Interviewer: The starting design is a 70-residue minibinder against cobalamin adenosyltransferase.

The target sequence is: MTDKEMINRITENLITSINNSALTLKIAKKIIQKAEEKAEEIKVATVITVVDEGGNLVAVHRMDDSLLISLSASFNKAYTAIALKMPTEKLYDLVLPGKPFYGLESIESGKICVFGGGIPIIKNGRFIGAVGVSGGTIEQDILIANSAIVED

The starting binder is: SEEEEERRELRKEARELMEAIKREIRRIEREMREHGGQFSEKNKREMREQLRNLRQDLKELRELYEALGQ

The predicted pose of the binder on its target:
């Protein structure tokens, strides 16, 4: 391998690693499909929302008979998860008085959701977006969201 | 001459690539330090493997950079 060929190989490896860290519609559809499969398995009608790293909507699926409030709730969970780079279920204890995120709910014009069902999407060590699930109990929403991001 | 100029350009390319790799290593290390509690064990293993690969690439480039300076 020539010196130039070595440099080119390492360059291609770095570029490929970085490029494979982006959220695509294809990835979003796969996540939603996995979420729907779990939701159907446990018989819970949900709304599943995927946002990108900027918190912008990429895809949303409303399952039949899901609740109207679940549209905004699923988006808010996804938005919050990527905005803070953490599962929304972890926020409850962090927003209490004396905790690091006390007052957080007041800063994004009502978009911050501090209960479970929002989970970041991570690929190749990068936060590329988030999924939000709403429609069941908080525990059911968390289960569905976790199932959506588990690689088989 | 032309061979020396080519060697200088390769050395410059190697240095620039080393700096890009160092930035990516620092980014991954920061994500693990600041947000590691949000990563699954699978994600953590993938990040550690990525760090190993980047560090190996950095080592190879450093050796090339030194050799091109001789």
């Amino acid at each position: 391998m020539t010196d130039k060929e070595m440099i080119n190989r390492i360059t291609e490896n770095l570029i490929t690693s970085i490029n494979n860290s982006a959220l695509t519609l294809k990835i979003a559809k796969k996540i939603i499909q996995k979420a729907e499969e779990k939701a159907e398995e446990i018989k819970v009608a949900t709304v599943i929302t995927v946002v990108d790293e900027g918190g912008n909507l990429v895809a949303v699926h409303r399952m039949d008979d899901s609740l109207l409030i679940s549209l905004s709730a699923s988006f808010n969970k996804a938005y919050t998860a990527i905005a803070l780079k953490m599962p929304t279920e972890k926020l409850y204890d962090l927003v209490l008085p004396g905790k690091p995120f006390y007052g957080l709910e007041s800063i994004e014009s009502g978009k911050i959701c501090v209960f479970g069902g929002g989970i970041p999407i991570i690929k190749n060590g990068r936060f590329i977006g988030a999924v939000g699930v709403s429609g069941g109990t908080i525990e059911q929403d968390i289960l569905i969201a976790n199932s959506a991001i588990v690689e088989d | 001459s032309e061979e020396e100029e080519e060697r200088r350009e390769l050395r410059k390319e190697a240095r620039e690539l080393m700096e890009a790799i160092k930035r990516e290593i620092r980014r991954i290390e920061r994500e693990m330090r600041e947000h590691g509690g949000q990563f699954s064990e699978k994600n953590k293993r993938e990040m550690r493997e990525q760090l190993r690969n980047l560090r190996q690439d950095l080592k190879e480039l450093r050796e090339l950079y030194e050799a091109l300076g001789q």

How does it sit?

Designer: The structures and changes in binding here are all computed, not measured. The binder lays two helices across the target. Its Leu17, Ile21, Leu61 and Leu64 cover a helical patch formed by target Ile7, Ile10 and Leu14. Near its connecting loop, the binder meets target strand residues Ile122, Arg126 and Phe127. This design is our reference until a round improves on it.

Interviewer: Binder Arg27 hydrogen-bonds to the backbone of target Gly125 and lies against target Arg126. Does binding rise after the swap R27H?

Designer: No, predicted binding stays about flat, so Arg27 remains. His27 rests against target Arg126 and hydrogen-bonds to it. Relief from charge repulsion may offset the lost backbone bond.

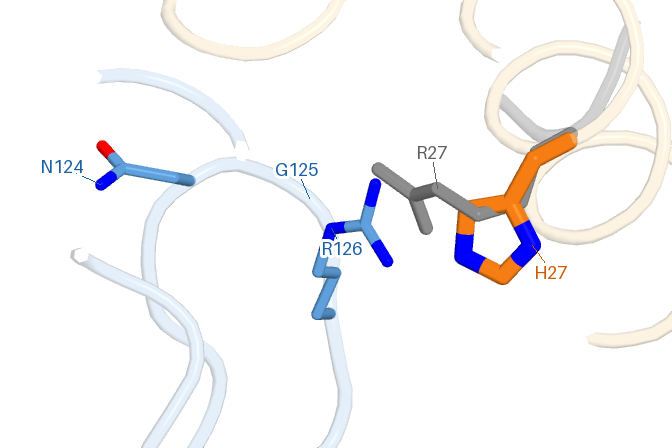
R27H beside target Asn124, Gly125 and Arg126, with the old side chain gray, the new one orange and target residues blue. The close-ups each come from a single predicted structure, whose polar contacts are dashed; only those that persist from model to model count as bonds in the text.

Interviewer: Binder Leu10 touches target Lys4 and Ile7. Binder Glu31 and Glu60 form salt bridges with target Lys85 and Arg9, and touch target Phe127 and Met6, respectively. Do L10W, E31L and E60I together damage the interface?

Designer: Yes, predicted binding suffers. Trp10 gains no new partner, Leu31 keeps target Phe127, and Ile60 touches target Met6 and Ile10. Both salt bridges go, as does one between binder Glu13 and target Lys4. Those losses may outweigh the added hydrophobic surface.

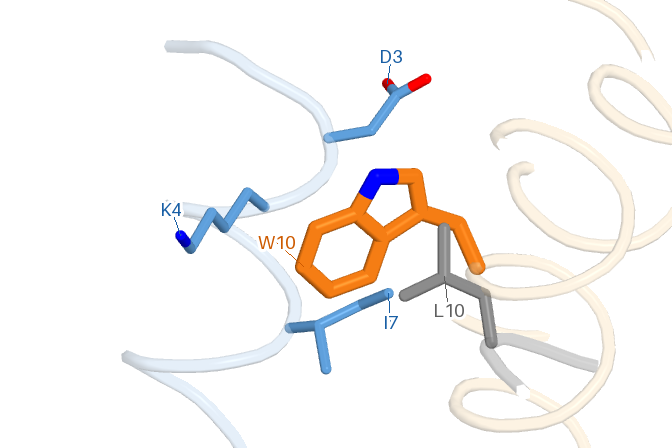
L10W beside target Asp3, Lys4 and Ile7.

Interviewer: Binder Glu4 has no lasting partner, Glu31 meets target Lys85 and Phe127, and binder Asp57 touches target Ile10. Do E4Q, E31M and D57E improve complementarity?

Designer: Yes, modelled binding improves, and this becomes the reference. Gln4 stays off the target, and Met31 keeps target Phe127 while giving up the salt bridge. Glu57 keeps target Ile10 and adds a hydrogen bond to target Asn13. Its extra reach may help, though the three swaps share the credit.

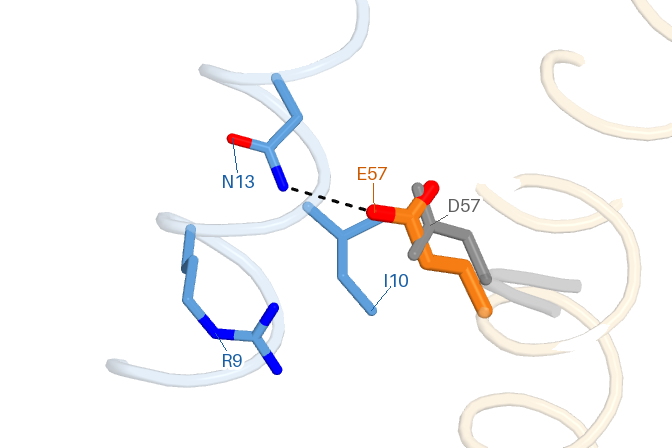
D57E beside target Arg9, Ile10 and Asn13.

Interviewer: Binder Glu2, at the start of the first helix, makes no regular contact with the target. Does binding rise after E2D?

Designer: No, it is predicted to stay level, and the swap is dropped. Asp2 keeps the charge and likewise finds no partner.

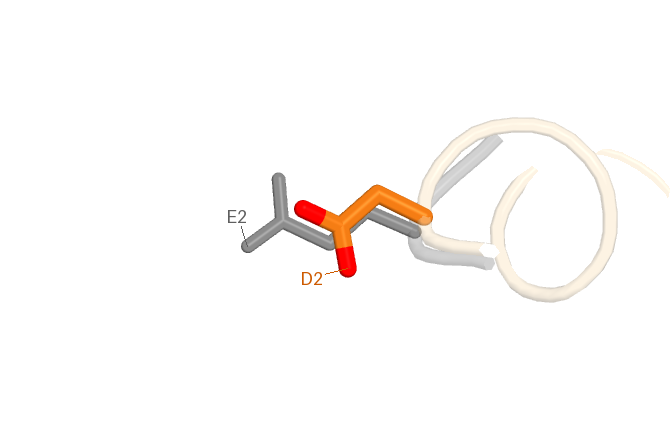
E2D, with no target residue near enough to show.

Interviewer: Binder Glu6 is off the interface, while Asn43, in the second helix, only grazes target Ile122. Can you tell me whether E6R with N43Q does damage?

Designer: No, the pair is expected to benefit binding, and both enter the reference. Arg6 has no lasting target contact, but Gln43 hydrogen-bonds to the backbone of target Ile122. The longer amide is a plausible cause, although an effect of Arg6 on charge or helix stability cannot be excluded.

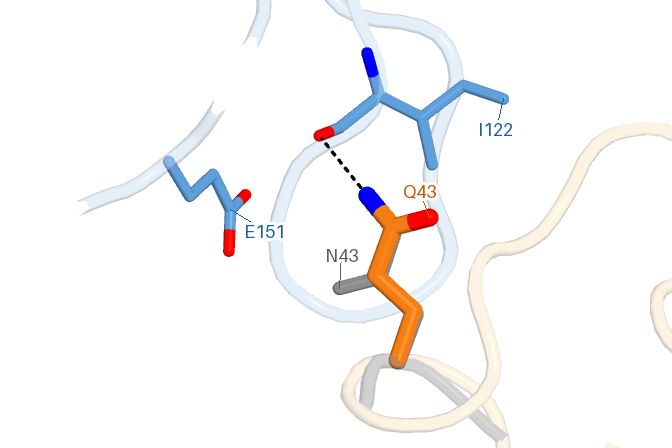
N43Q beside target Ile122 and Glu151.

Interviewer: Binder Gln56 sits in the second helix without a target partner. Does Q56E improve the fit?

Designer: No, computed binding is essentially unchanged, so Gln56 stays. Glu56 also makes no lasting contact, which probably leaves its charge little to act on.

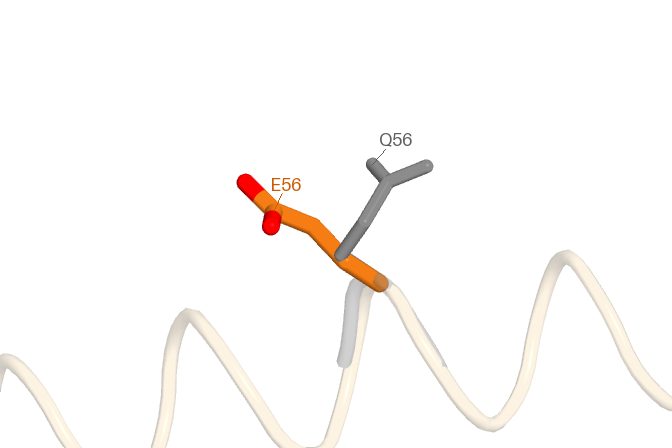
Q56E, with no target residue close enough to draw.

Interviewer: Binder Leu10 now rests on target Lys4, and binder Glu57 meets target Ile10 and Asn13. Does binding rise after L10P and E57P?

Designer: No, predicted binding falls sharply. Pro10 just brushes target Ile7, and Pro57 keeps only target Ile10. Binder Gln43 and Gln50 also lose their hydrogen bonds to the target. Proline lacks the backbone hydrogen that a helix relies on, so one or both helices may distort.

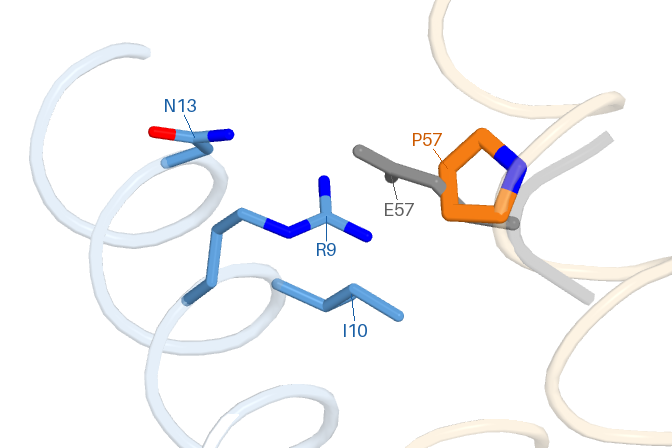
E57P beside target Arg9, Ile10 and Asn13.

Interviewer: Phe39, in the binder's loop, leans on target Ile122. Does F39L harm the interface?

Designer: No, modelled binding benefits, and Leu39 joins the reference. It still touches target Ile122, and binder Met31 now reaches that residue too. This swap stands alone, so the gain is its own. A smaller hydrophobic side chain may let its neighbours settle closer.

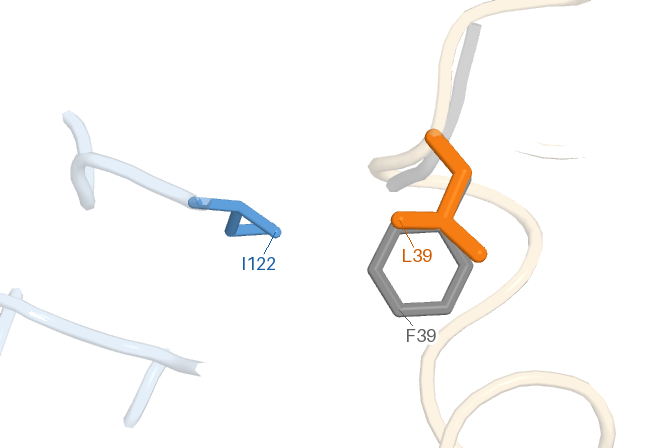
F39L beside target Ile122.

Interviewer: Binder Glu60 touches target Met6 and pairs with target Arg9. Does E60D improve complementarity?

Designer: No, predicted binding is about the same, and Glu60 stays. The shorter Asp60 keeps target Met6 but loses the salt bridge, suggesting that this particular pairing contributes little.

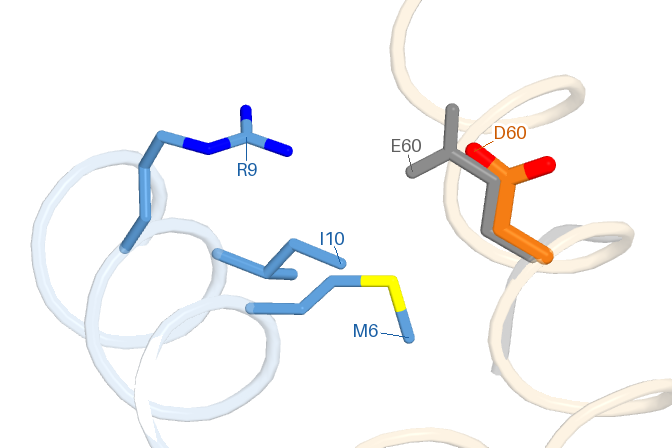
E60D beside target Met6, Arg9 and Ile10.

Interviewer: Binder His35 touches target Phe127, binder Gln50 hydrogen-bonds to target Ser17, and binder Glu57 meets target Ile10 and Asn13. Does binding rise with H35F, Q50R and E57D?

Designer: No, it falls in the prediction. Phe35 touches target Lys85 and Phe127, and Arg50 keeps the bond to target Ser17. Asp57 retains target Ile10 but not Asn13, and binder Ile21 leaves target Leu14. That fits a benefit from glutamate's length at 57, without isolating it.

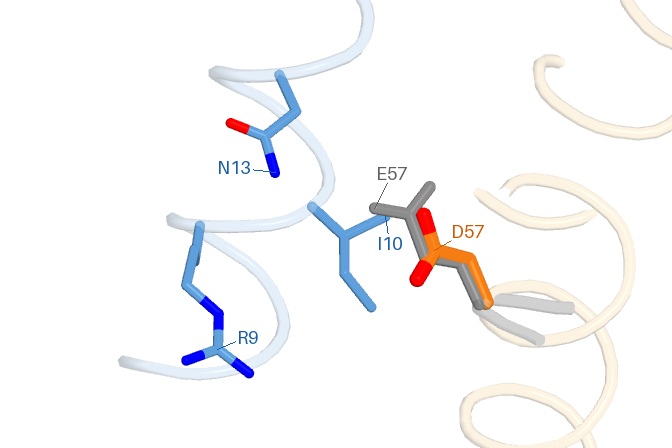
E57D beside target Arg9, Ile10 and Asn13.

Interviewer: Leu17, in the binder's first helix, nestles among target Ile7, Ile10 and Thr11. Would L17D damage the interface?

Designer: Yes, predicted binding suffers severely, and no reliable bound arrangement emerges. The likely reason is that aspartate removes hydrophobic packing and brings a charge to a largely nonpolar patch, where shedding its surrounding water is costly.

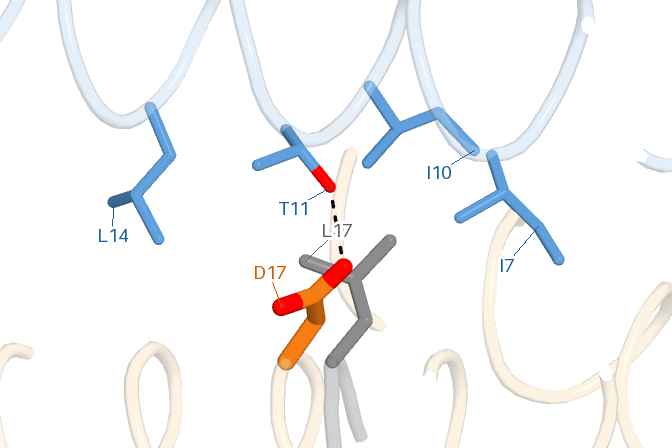
L17D beside target Ile7, Ile10, Thr11 and Leu14.

Interviewer: Binder Leu17 covers that same patch, Arg27 meets target Gly125 and Arg126, and binder Leu64 touches target Asp3, Met6 and Ile7. Do L17N, R27L and L64A improve the fit?

Designer: No, computed binding worsens greatly, and the binder's placement is too uncertain to describe contacts. Another small polar residue at 17 is a reasonable suspect, but losing arginine's hydrogen bond and trimming Leu64 could also contribute.

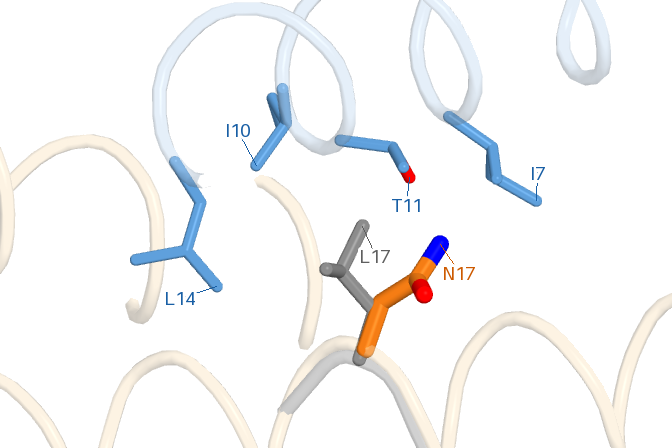
L17N laid onto the earlier design's pose, beside target Ile7, Ile10, Thr11 and Leu14.

Interviewer: Ala67, near the end of the binder's second helix, has no regular target contact. Does binding rise after A67P?

Designer: No, it is predicted to fall. Pro67 has no partner either, yet binder Leu10 gains target Asp3 and Ile7 while binder Ile21 loses target Leu14. Proline may disturb the helix end and shift how the binder sits.

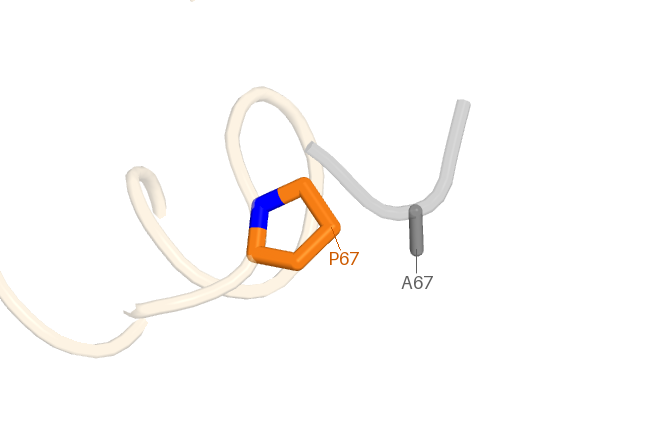
A67P with the old binder laid onto the new pose and no target residue near enough to show.

Interviewer: Binder Glu57 lies against target Ile10 and hydrogen-bonds to target Asn13. Does E57L alone do damage?

Designer: Yes, modelled binding suffers badly. Leu57 keeps target Ile10 but cannot make the hydrogen bond. Binder Ile21, Gln50 and Glu60 also lose their links to target Leu14, Ser17 and Arg9, respectively. The position seems to need a polar tip with enough reach, perhaps to keep the helix aligned.

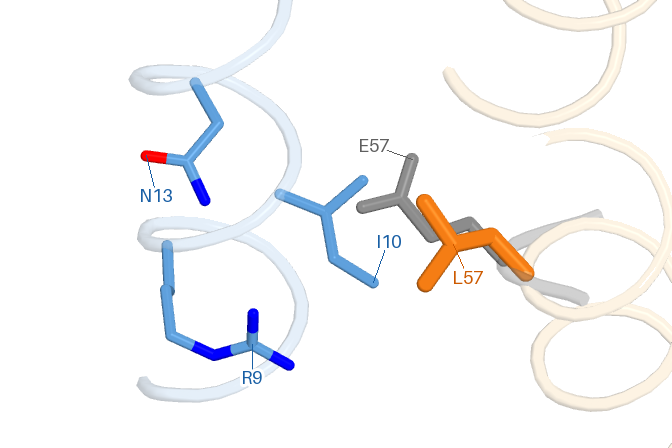
E57L beside target Arg9, Ile10 and Asn13.

Interviewer: Binder Arg27 bonds to the backbone of target Gly125 while lying against the similarly charged target Arg126. Does R27E improve complementarity?

Designer: No, predicted binding becomes far worse. Glu27 makes no lasting target contact despite its opposite charge, and binder Ile21 loses target Leu14. Since histidine is tolerated, donating a hydrogen bond and lying against target Arg126 may matter more here than charge.

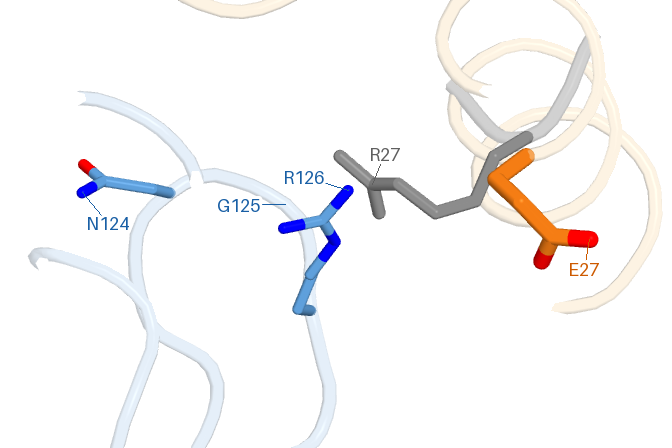
R27E beside target Asn124, Gly125 and Arg126.

Interviewer: Binder Leu17 touches target Ile7, Ile10 and Thr11, binder Gln43 bonds to target Ile122, and binder Glu60 meets target Met6 and Arg9. Does binding rise after L17M, Q43K and E60T?

Designer: No, computed binding falls. Met17 shifts to target Thr11 and Leu14, leaving both isoleucines. Lys43 keeps the backbone bond and adds a salt bridge to target Glu151, while Thr60 keeps only target Met6. Binder Ile21, Gln50 and Leu64 lose target Leu14, Ser17 and Met6, respectively. Poorer packing on the helical patch may outweigh the new bridge.

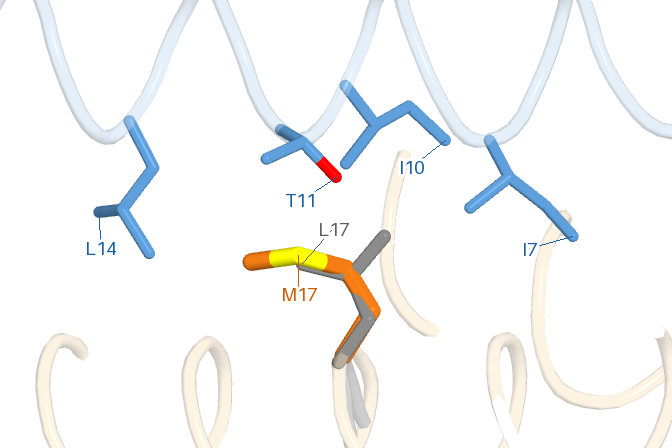
L17M beside target Ile7, Ile10, Thr11 and Leu14.

Interviewer: Gln38, ending the binder's first helix, bonds to the backbone of target Lys85 and touches target Pro87 and Phe127. Does Q38W hurt the interface?

Designer: No, binding is expected to hold, and the reference stands. Trp38 spreads over target Met86, Pro87, Pro120, Ile122 and Phe127, and binder Arg27 and Gln50 gain bonds to the backbone of target Asn124. However, the bond to target Lys85 goes, and binder Leu39 and Gln43 lose their links to target Ile122. Gains and losses appear to cancel.

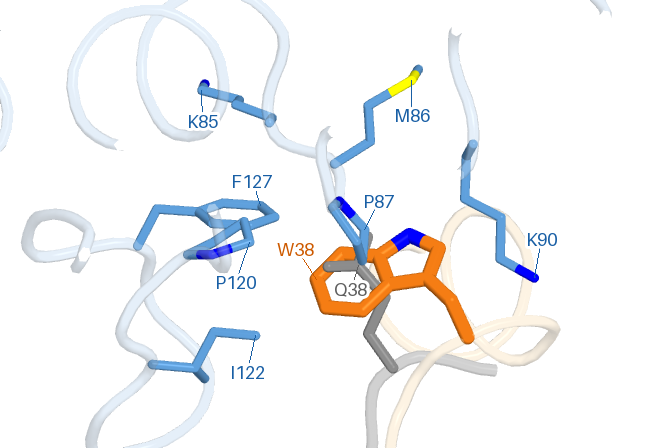
Q38W beside target Lys85, Met86, Pro87, Pro120, Ile122 and Phe127.

Interviewer: Binder Leu10 touches target Lys4, binder Gln43 bonds to target Ile122, and binder Leu61 rests on target Ile10. Do L10K, Q43I and L61F improve the fit?

Designer: No, predicted binding worsens sharply, with no dependable placement on the target. Lys10 might repel target Lys4, Ile43 cannot make a side-chain hydrogen bond, and Phe61 might crowd target Ile10. These possibilities cannot be separated here.

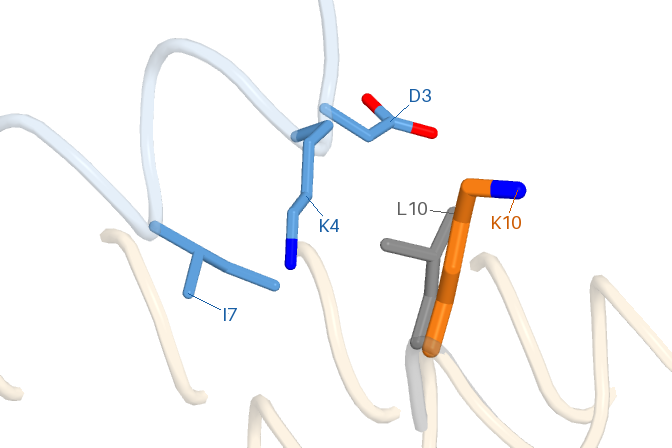
L10K laid onto the earlier design's pose, beside target Asp3, Lys4 and Ile7.

Interviewer: Which design comes out best overall?

Designer: The one carrying E4Q, E6R, E31M, F39L, N43Q and D57E. It is predicted to bind far better than the start, with a confidently modelled interface.

Its sequence is: SEEQERRRELRKEARELMEAIKREIRRIERMMREHGGQLSEKQKREMREQLRNLRQELKELRELYEALGQ

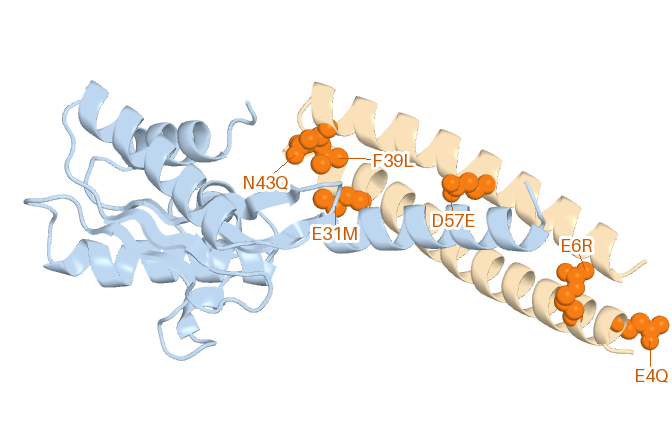
The whole final complex, with the target pale blue, the binder pale orange and side chains that differ from the start as orange spheres.

Interviewer: What does this target want from a binder?

Designer: The predictions favor hydrophobic cover over target Ile7, Ile10 and Leu14, with leucine at binder position 17 supported by Ile21, Leu61 and Leu64. The contact between binder Ile21 and target Leu14 disappears in several poorer variants, so it may signal good seating. Around target Ile122 and Phe127, they favor leucine over phenylalanine at binder position 39, with Met31 alongside.

They also favor polar side chains that reach their partners: binder Glu57 to target Asn13, arginine or histidine at binder position 27 beside target Gly125 and Arg126, and, less certainly, binder Gln43 to the backbone of target Ile122.

They disfavor helix prolines, small polar or charged residues at binder position 17, glutamate at 27 and leucine at 57. Extra bulk or a new salt bridge brings no predicted gain in these rounds when existing contacts are lost along the way.